# How a nanobody meets a charged and greasy groove on RlpA

How does a small antibody domain hold a surface that is oily in one spot and charged in the next? The target is the probable endolytic peptidoglycan transglycosylase RlpA from Myxococcota, an enzyme of the kind that cuts cell-wall glycan strands; the sequence shown may be one domain of it.

Target sequence: MSQRARASRAILALLLAIAACSSPAKPPTKKPPPKAWSGTQTGLATWYGGKHHGGPTASGERFDKRALTAAHRTLKMQTRVRVTNKKNGRSVIVRINDRGPFGNAKRIIDVSEKAAEVLDMIEAGVVPVTVEIIK

The binder is a nanobody, a single antibody domain that reaches its target mostly through three loops, CDR1, CDR2 and CDR3. Its residues are numbered sequentially along the chain, not by an antibody scheme.

Starting binder sequence: QVQLVESGGGLVQSGDSLRLSCTASGRSIEDYGVGWYRQAPGKRRELVADIITDDDIKYADSVKGRFTISRDNTKDTVYLQMNSLKPEDTAVYYCNAKQTIRGPQYWGKGTQVTVSS

Co-folded model of the target and the binder:
Amino acid sequence: MSQRARASRAILALLLAIAACSSPAKPPTKKPPPKAWSGTQTGLATWYGGKHHGGPTASGERFDKRALTAAHRTLKMQTRVRVTNKKNGRSVIVRINDRGPFGNAKRIIDVSEKAAEVLDMIEAGVVPVTVEIIK
Amino acid sequence: QVQLVESGGGLVQSGDSLRLSCTASGRSIEDYGVGWYRQAPGKRRELVADIITDDDIKYADSVKGRFTISRDNTKDTVYLQMNSLKPEDTAVYYCNAKQTIRGPQYWGKGTQVTVSS
């Protein structure tokens, strides 16, 4: 199953929430994926914590707040990325296992609580990052 | 946690317009994808419109061309503009917020829309 098909299926699961409105594409055509396909993407990171723990993810894994994982809107599941906090230079390698974050489009990645601890971003909540595909 | 309050419902005639508002408190609305759902008497709750990001908006087939969802982050509010209302649009309308596709969802208490023929 292609990466875009997985994203569509993840959105389709949200589509029990949004499925009936997945007909005609919203004009204008959807923008190309973020710069993640160029190998490096810049934007904002958020983190999601204990209330998500044990809940489902788009990959079929359960969210484990202690695992080094993240949500990304378009990257292929199991892609490994280095997330670097531009404010302090800290970085962490995470595995993409979920789809999101939703809301503000400038937010490009939503990291686990453990990853946020490594990045020293728990109290800040939202930090500027680079996201670099590992390989 | 985010709390959501819907407003703007009421009784209107067929062909009228209404604008529903969903205002967030506790957390900023920009942290969430936001959707409008409705539940008519005797029917299951259904998605009406969803704004996942500013660039990713979906509508139910039954409302396309008549309803518009929009977001105003400075007011922590998501709107549903409902034009050309029909009796079959009569329902309780609920606002929903989520941060990820499968994560926790947060719901408002709903606002009644009644469209007379």

Everything below, structures and outcomes alike, comes from computation; no affinity has been measured.

What does the site ask for? The target offers aromatic and small nonpolar surface at Y48, P56, A58, A71, F102 and A105. Among these lie basic residues (K51, R73, R99, R107) and two acids (D98, D110). A binder has to cover the greasy parts without stranding charges beside like charges.

How does the starting binder answer? In CDR1, the binder's E30 and D31 form salt bridges with the target's R107, while its R27 sits uncomfortably near the target's K51. In CDR2, I52 packs against F102 and T53 against R73 and A105. In CDR3, K98 and I101 both lean on F102, T100 rests on Y48, and R102 covers P56 and T57. Each candidate below edits the parent sequence, meaning the best design so far.

## T53E + Y59W

Both edits fall in CDR2. The binder's T53 packs against the target's R73 and A105, while its Y59 makes only marginal contact with the target's C21. I hope you don't mind my asking, but does T53E + Y59W reduce how well the binder is predicted to hold onto the target?

Yes, the predicted hold is reduced, and by a wide margin, so the parent sequence stays as it is. An acid near R73 might look attractive on charge alone, but the model finds no reliable placement for either new side chain. The contacts therefore cannot explain the loss or divide it between the edits.

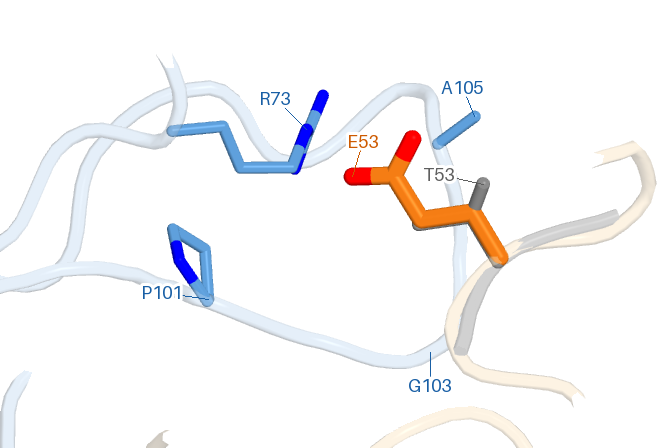
T53E in close-up, with the old side chain in gray, the new one in orange and the target's R73, P101, G103 and A105 in blue. These views use one predicted model apiece and draw its polar contacts as dashes; the description keeps to bonds found in a majority of the models.

## T100I + Y106M

In CDR3, the binder's T100 packs on the target's Y48, and its Y106 lightly brushes K51. How would T100I + Y106M change the predicted interaction with the target?

It would weaken it greatly, according to the prediction, and neither edit is kept. The modelled positions of I100 and M106 are too uncertain to read contacts from. One plausible factor is that isoleucine brings no polar group to a neighborhood holding D98, R99 and D110, but the paired edits leave this untested.

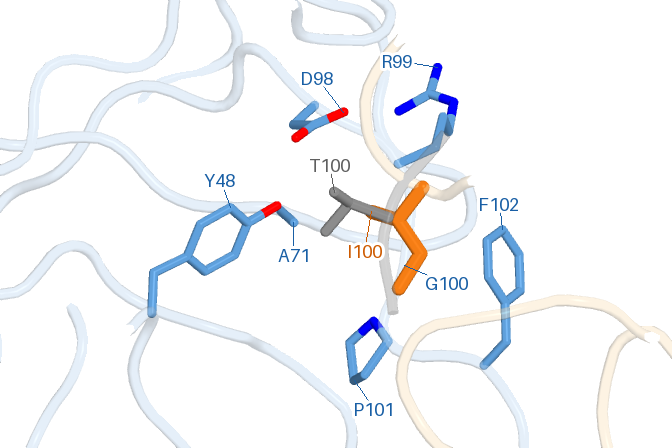
T100I in close-up, with the target's Y48, A71, D98, R99, G100, P101 and F102.

## Y59V + Q99L

The binder's Y59, in CDR2, is again the residue that just grazes the target's C21. Its Q99, in CDR3, shares a backbone-to-backbone hydrogen bond with the target's F102. Does Y59V + Q99L confer improved predicted recognition of the target?

No, predicted recognition worsens, plainly though not drastically, and the parent sequence is unchanged. Leucine still has a backbone, so the edit does not by itself remove the means of making that hydrogen bond. With no trustworthy pose for either new residue, the cause stays open.

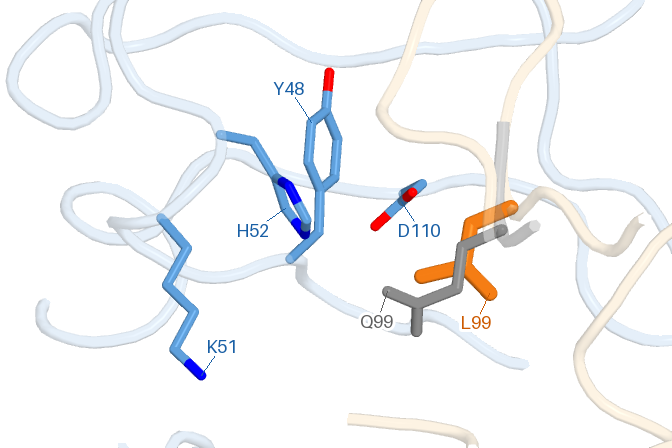
Q99L in close-up, with the target's Y48, K51, H52 and D110.

## T53L + I57Y

Here CDR2 changes twice. The binder's T53 packs on the target's R73 and A105; its I57 has no lasting contact with the target. Does the T53L + I57Y variant show enhanced predicted affinity over the parent sequence?

No, predicted affinity is diminished, by a clear but not extreme amount, and both edits are dropped. Leucine is bulkier than threonine and lacks its hydroxyl, which may suit the spot beside R73 poorly. That is only a guess, since the modelled side chains are not dependable and I57Y changes alongside.

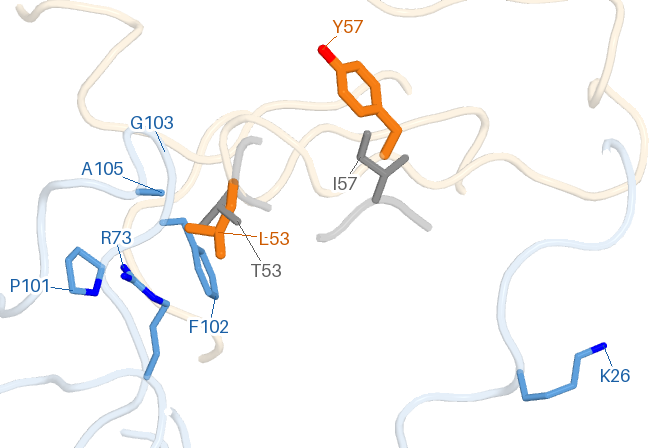
T53L and I57Y in close-up, with the target's K26, R73, P101, F102, G103 and A105.

## T100R

This edit stands alone. The binder's T100, in CDR3, touches only the target's Y48. I hope you don't mind my asking, but does T100R reduce how well the binder is predicted to hold onto the target?

No, the predicted hold becomes much firmer, and T100R joins the parent sequence. The binder shifts somewhat on the target. R100 still packs on Y48 and now also on A71 and R99, hydrogen-bonds to H52 and forms a salt bridge with D110. The likely reason is charge and reach: a long basic side chain can pair with an acid that threonine leaves unanswered.

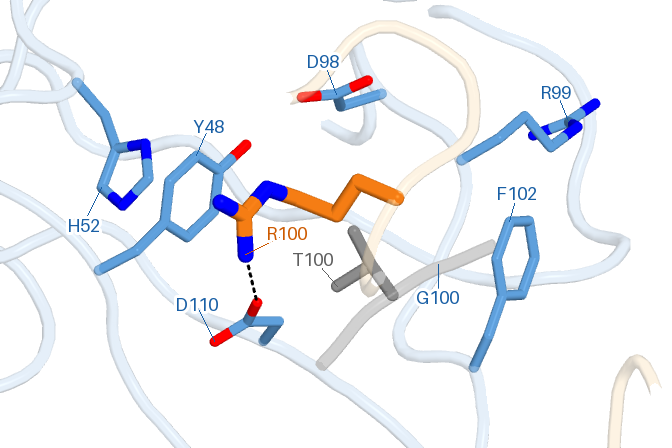
T100R in close-up, with the target's Y48, H52, D98, R99, G100, F102 and D110.

## Y32L + R100N

The binder's Y32, in CDR1, lies at the edge of the target's F102 and G103. Its R100 packs on Y48, A71 and R99, hydrogen-bonds to H52 and pairs with D110. How would Y32L + R100N change the predicted interaction with the target?

It would weaken it severely, by the model's estimate, and the parent sequence keeps Y32 and R100. Neither replacement settles into a believable pose. Asparagine is uncharged, so it cannot form a salt bridge with D110. That loss probably matters, though Y32L may add to the damage.

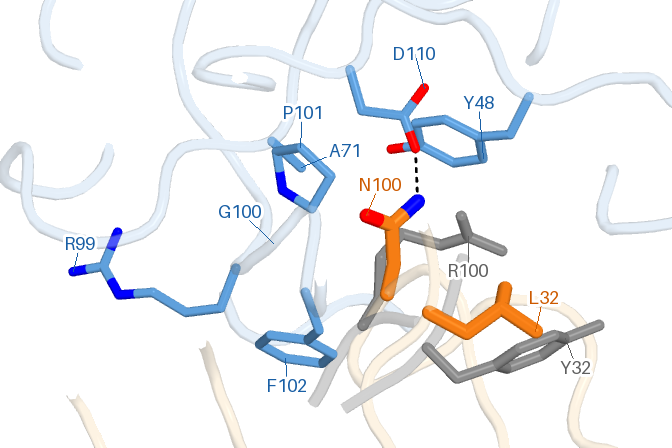
R100N and Y32L in close-up, with the target's Y48, A71, R99, G100, P101, F102 and D110.

## Y32F + I101L

The binder's Y32 has slight contact with the target's F102 and G103. Its I101, in CDR3, packs on A58, R99 and F102 and shares a backbone-to-backbone hydrogen bond with R99. Does Y32F + I101L confer improved predicted recognition of the target?

Yes, predicted recognition improves, by a clear step, and both edits are carried forward. Oddly, F32 and L101 touch just what their predecessors did. The pose shifts, and other binder residues gain contacts: E30 with R107, D55 with A105, and R100 with D98. R100 gives up its contacts with H52 and R99. A better overall fit may be the reason, but the pair cannot be separated.

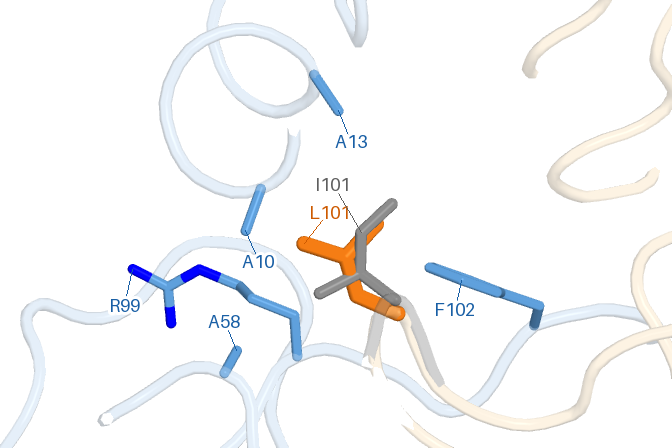
I101L in close-up, with the old binder laid onto the new pose and the target's A10, A13, A58, R99 and F102.

## D54L

The binder's D54, in CDR2, shares a backbone-to-backbone hydrogen bond with the target's G103. Does the D54L variant show enhanced predicted affinity over the parent sequence?

No, predicted affinity is strongly diminished, and D54 stays. L54 has no stable contact with the target, and the pose moves. Elsewhere, the binder's E30 loses its salt bridge with R107, and D55 comes away from A105. Replacing an acid with a greasy side chain probably suits this polar, partly basic neighborhood badly.

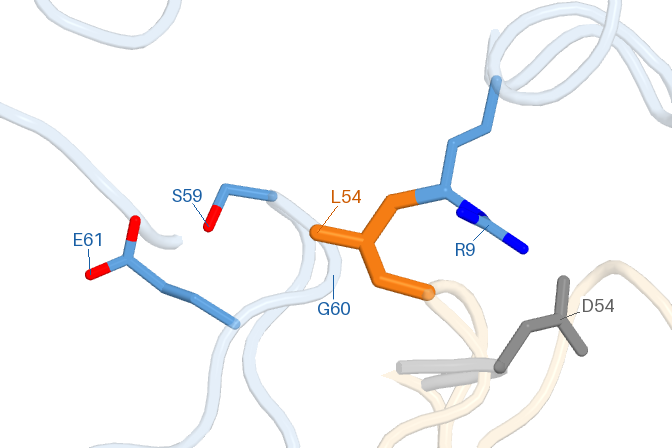
D54L in close-up, with the old binder laid onto the new pose and the target's R9, S59, G60 and E61.

## G103P

The binder's G103, in CDR3, lightly touches the target's Y48 and P56. I hope you don't mind my asking, but does G103P reduce how well the binder is predicted to hold onto the target?

Yes, the predicted hold is reduced, and heavily, so glycine remains. P103 still skims P56 but no longer reaches Y48. R100 regains contact with H52 and R99 while leaving D98, yet E30 loses its salt bridge with R107. Proline is much more rigid than glycine, and that stiffness may push the binder into a poorer overall position.

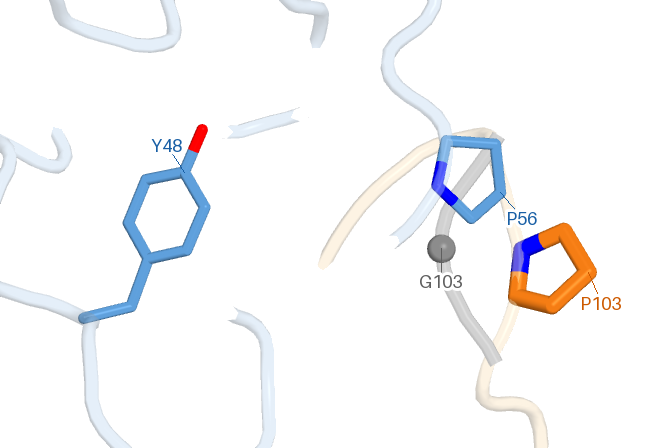
G103P in close-up, with the target's Y48 and P56.

## I57V + G103N

The binder's I57, in CDR2, has no settled contact with the target, and its G103 only skims Y48 and P56. How would I57V + G103N change the predicted interaction with the target?

It would weaken it, the model suggests, by a moderate amount; the parent sequence is kept. Locally, N103 seems to do well: its backbone hydrogen-bonds to Y48, it packs on P56, and the neighboring P104 gains contact with Y48. But the binder's E30 loses its salt bridge with R107, and D55 loses A105. New contacts in CDR3 may not repay those losses, and V57 still touches nothing steadily.

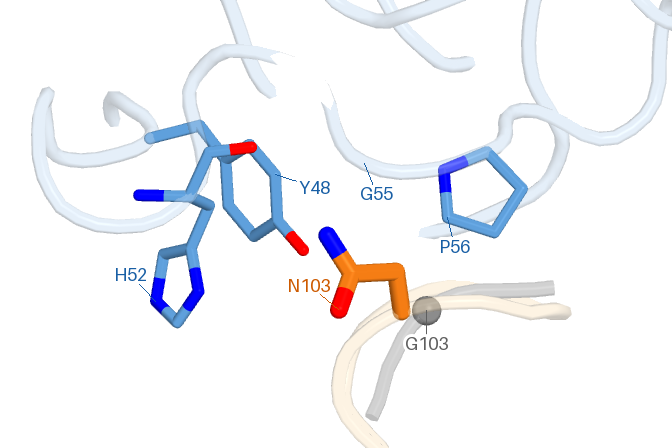
G103N in close-up, with the target's Y48, H52, G55 and P56.

## D31G + R102L

The binder's D31, in CDR1, forms a salt bridge with the target's R107. Its R102, in CDR3, packs on P56, T57 and A58. Does D31G + R102L confer improved predicted recognition of the target?

No, predicted recognition worsens sharply, and neither edit survives. The binder settles in a different pose, where G31 has no dependable contact and L102 packs on Y48 and H52 instead. Glycine has no charge to offer R107, which probably contributes, but R102L could be equally responsible.

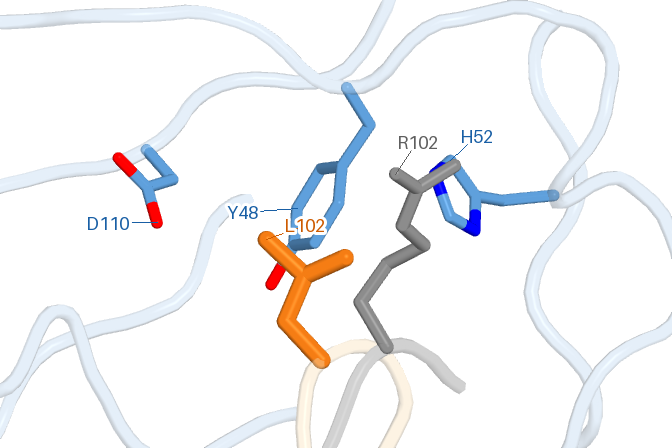
R102L in close-up, with the old binder laid onto the new pose and the target's Y48, H52 and D110.

## L101F + Y106F

The binder's L101 packs on the target's A58, R99 and F102 and has a backbone-to-backbone hydrogen bond with R99. Its Y106 comes only marginally near H52. Does the L101F + Y106F variant show enhanced predicted affinity over the parent sequence?

No, it is predicted to be diminished, by a plain margin, and L101 and Y106 remain. F101 keeps the backbone bond and its packing on A58 and F102, but not on R99. F106 has no lasting contact, and the binder's D55 leaves A105. The larger aromatic ring may fit less neatly than leucine, although Y106F clouds the comparison.

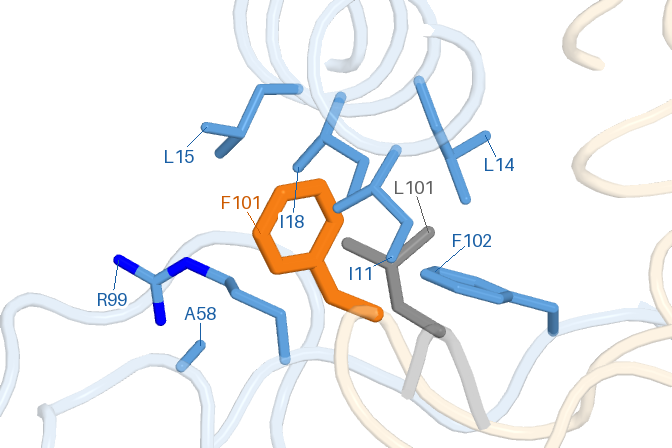
L101F in close-up, with the target's I11, L14, L15, I18, A58, R99 and F102.

## I52N

The binder's I52, in CDR2, packs on the target's F102 and shares a backbone-to-backbone hydrogen bond with G103. I hope you don't mind my asking, but does I52N reduce how well the binder is predicted to hold onto the target?

Yes, the predicted hold is reduced by a large amount, and the parent sequence keeps isoleucine. The pose of N52 is too doubtful to interpret. Still, this edit stands alone, and the likely reason is simple polarity: asparagine is a poor greasy partner for F102.

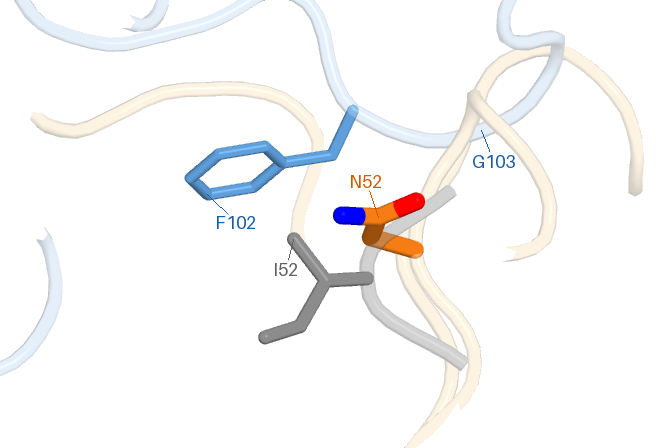
I52N in close-up, with the variant laid onto the earlier pose and the target's F102 and G103.

## K98W

The binder's K98, in CDR3, packs on the target's F102. How would K98W change the predicted interaction with the target?

It would weaken it markedly, in the model's view, and lysine stays. W98 turns up against P56 rather than F102, and the pose shifts. The binder's R100 loses its packing on A71 and D98, and D55 loses A105. An aromatic ring might seem a natural partner for F102, but tryptophan is probably too bulky to take lysine's place here without disturbing its neighbors.

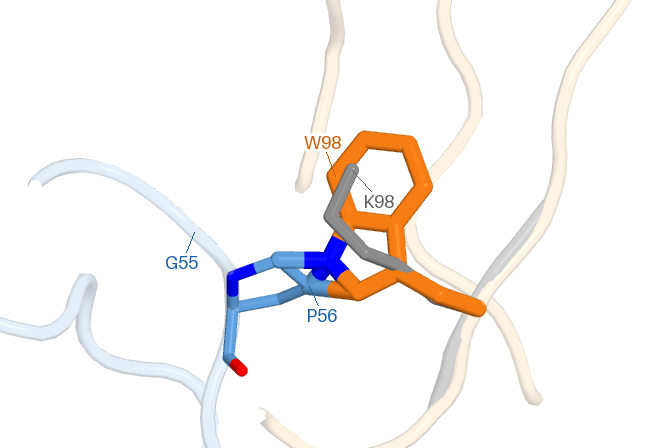
K98W in close-up, with the old binder laid onto the new pose and the target's G55 and P56.

## K98R + R102E

The binder's K98 packs on the target's F102, and its R102 packs on P56, T57 and A58. Does K98R + R102E confer improved predicted recognition of the target?

Yes, predicted recognition improves clearly, and both edits enter the parent sequence. R98 and E102 keep the same partners as the residues they replace. With a shift in pose, R100 regains contact with H52 and R99, while losing its salt bridge with D98 and a hydrogen bond to the backbone of D110. The local contacts do not explain the gain; an acid in place of a base may suit a target with many basic residues.

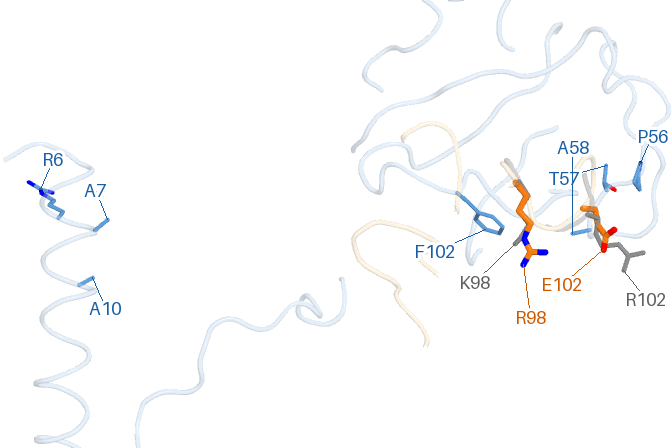
R102E and K98R in close-up, with the target's R6, A7, A10, P56, T57, A58 and F102.

## F32Y + R100T

The binder's F32 rests lightly by the target's F102 and G103. Its R100 packs on Y48, A71 and R99, hydrogen-bonds to H52 and pairs with D110. Both edits restore residues from the starting binder. Does the F32Y + R100T variant show enhanced predicted affinity over the parent sequence?

No, predicted affinity is greatly diminished, and F32 and R100 are retained. Y32 touches the same residues as F32, whereas T100 keeps only Y48. Losing the charged partner for D110 is the likelier cause, and it agrees with the earlier gain from T100R alone.

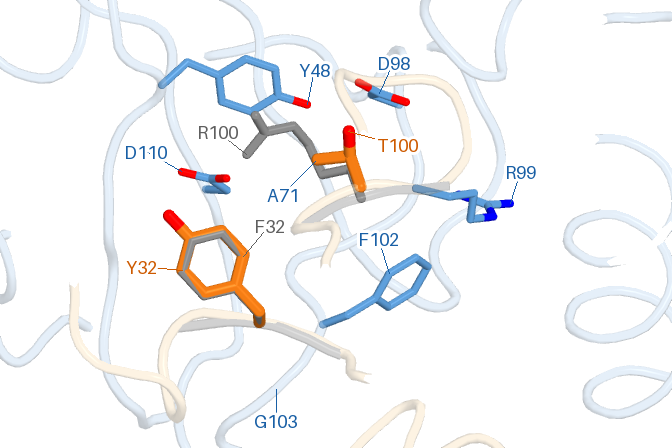
R100T and F32Y in close-up, with the old binder laid onto the new pose and the target's Y48, A71, D98, R99, F102, G103 and D110.

## R100S + L101S

The binder's R100 has the same wide set of contacts, including its salt bridge with the target's D110. Its L101 packs on A58, R99 and F102 and bonds to R99 through the backbone. I hope you don't mind my asking, but does R100S + L101S reduce how well the binder is predicted to hold onto the target?

Yes, the predicted hold is much reduced, and neither edit is adopted. S100 makes a hydrogen bond to D98, and Q99 makes one to D110, but S101 keeps only its backbone bond with R99. Two small polar side chains probably cannot replace both a charge and a greasy contact.

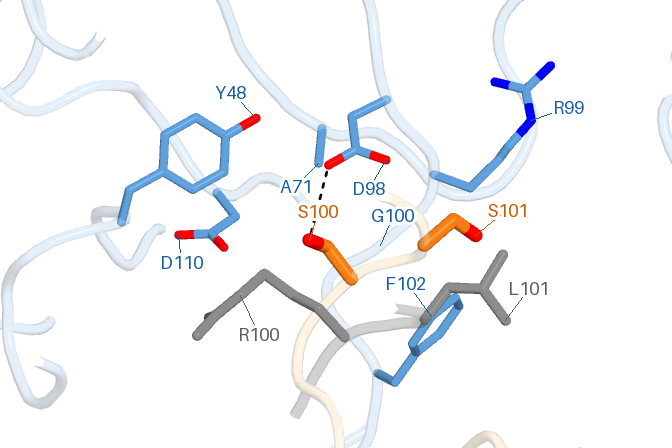
R100S and L101S in close-up, with the target's Y48, A71, D98, R99, G100, F102 and D110.

## What does this target want from a binder?

The overall best design is the parent sequence left by K98R + R102E. It differs from the starting binder by Y32F, K98R, T100R, I101L and R102E, and it is predicted to bind far better.

Final binder sequence: QVQLVESGGGLVQSGDSLRLSCTASGRSIEDFGVGWYRQAPGKRRELVADIITDDDIKYADSVKGRFTISRDNTKDTVYLQMNSLKPEDTAVYYCNARQRLEGPQYWGKGTQVTVSS

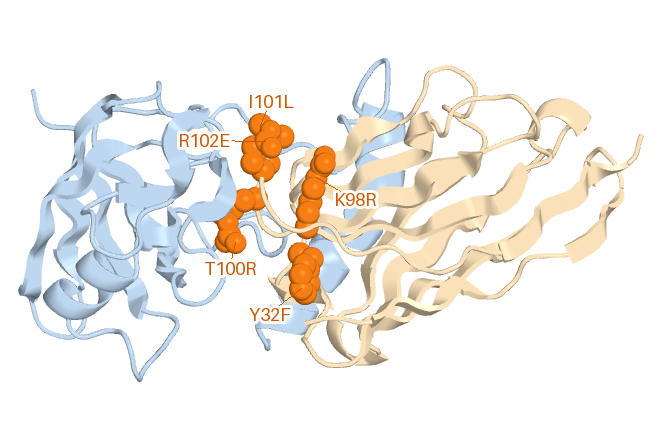
The whole final complex, with the target in pale blue, the binder in pale orange and the side chains that differ from the start as orange spheres.

Which positions carry the interface? The predictions favor arginine at position 100 most clearly. T100R helps on its own, and every candidate that puts isoleucine, asparagine, threonine or serine there fares far worse, though each of those has a second edit. A long, positively charged side chain suits the target's D110, with Y48 and A71 alongside.

Where does the binder need grease? Position 52 favors isoleucine against the target's F102, since asparagine alone is costly. Position 101 seems to favor leucine; phenylalanine and serine both lose there, but in company. At 98, lysine and arginine both pack on F102, while tryptophan alone does badly.

Where do acids belong? E30 and D31 face the target's R107, and candidates that lose either salt bridge are predicted to be weaker. D54 is also worth keeping, as D54L fails alone. E102 is favored only together with R98.

What should be avoided? Proline at 103 is unfavorable by itself, and asparagine there does not help when paired with I57V. T53 and Q99 look best left alone, though their replacements are never tested singly. The separate effects of F32 and of edits at 57, 59 and 106 remain unresolved. The broader lesson is to judge a new contact by what the rest of the interface gives up for it.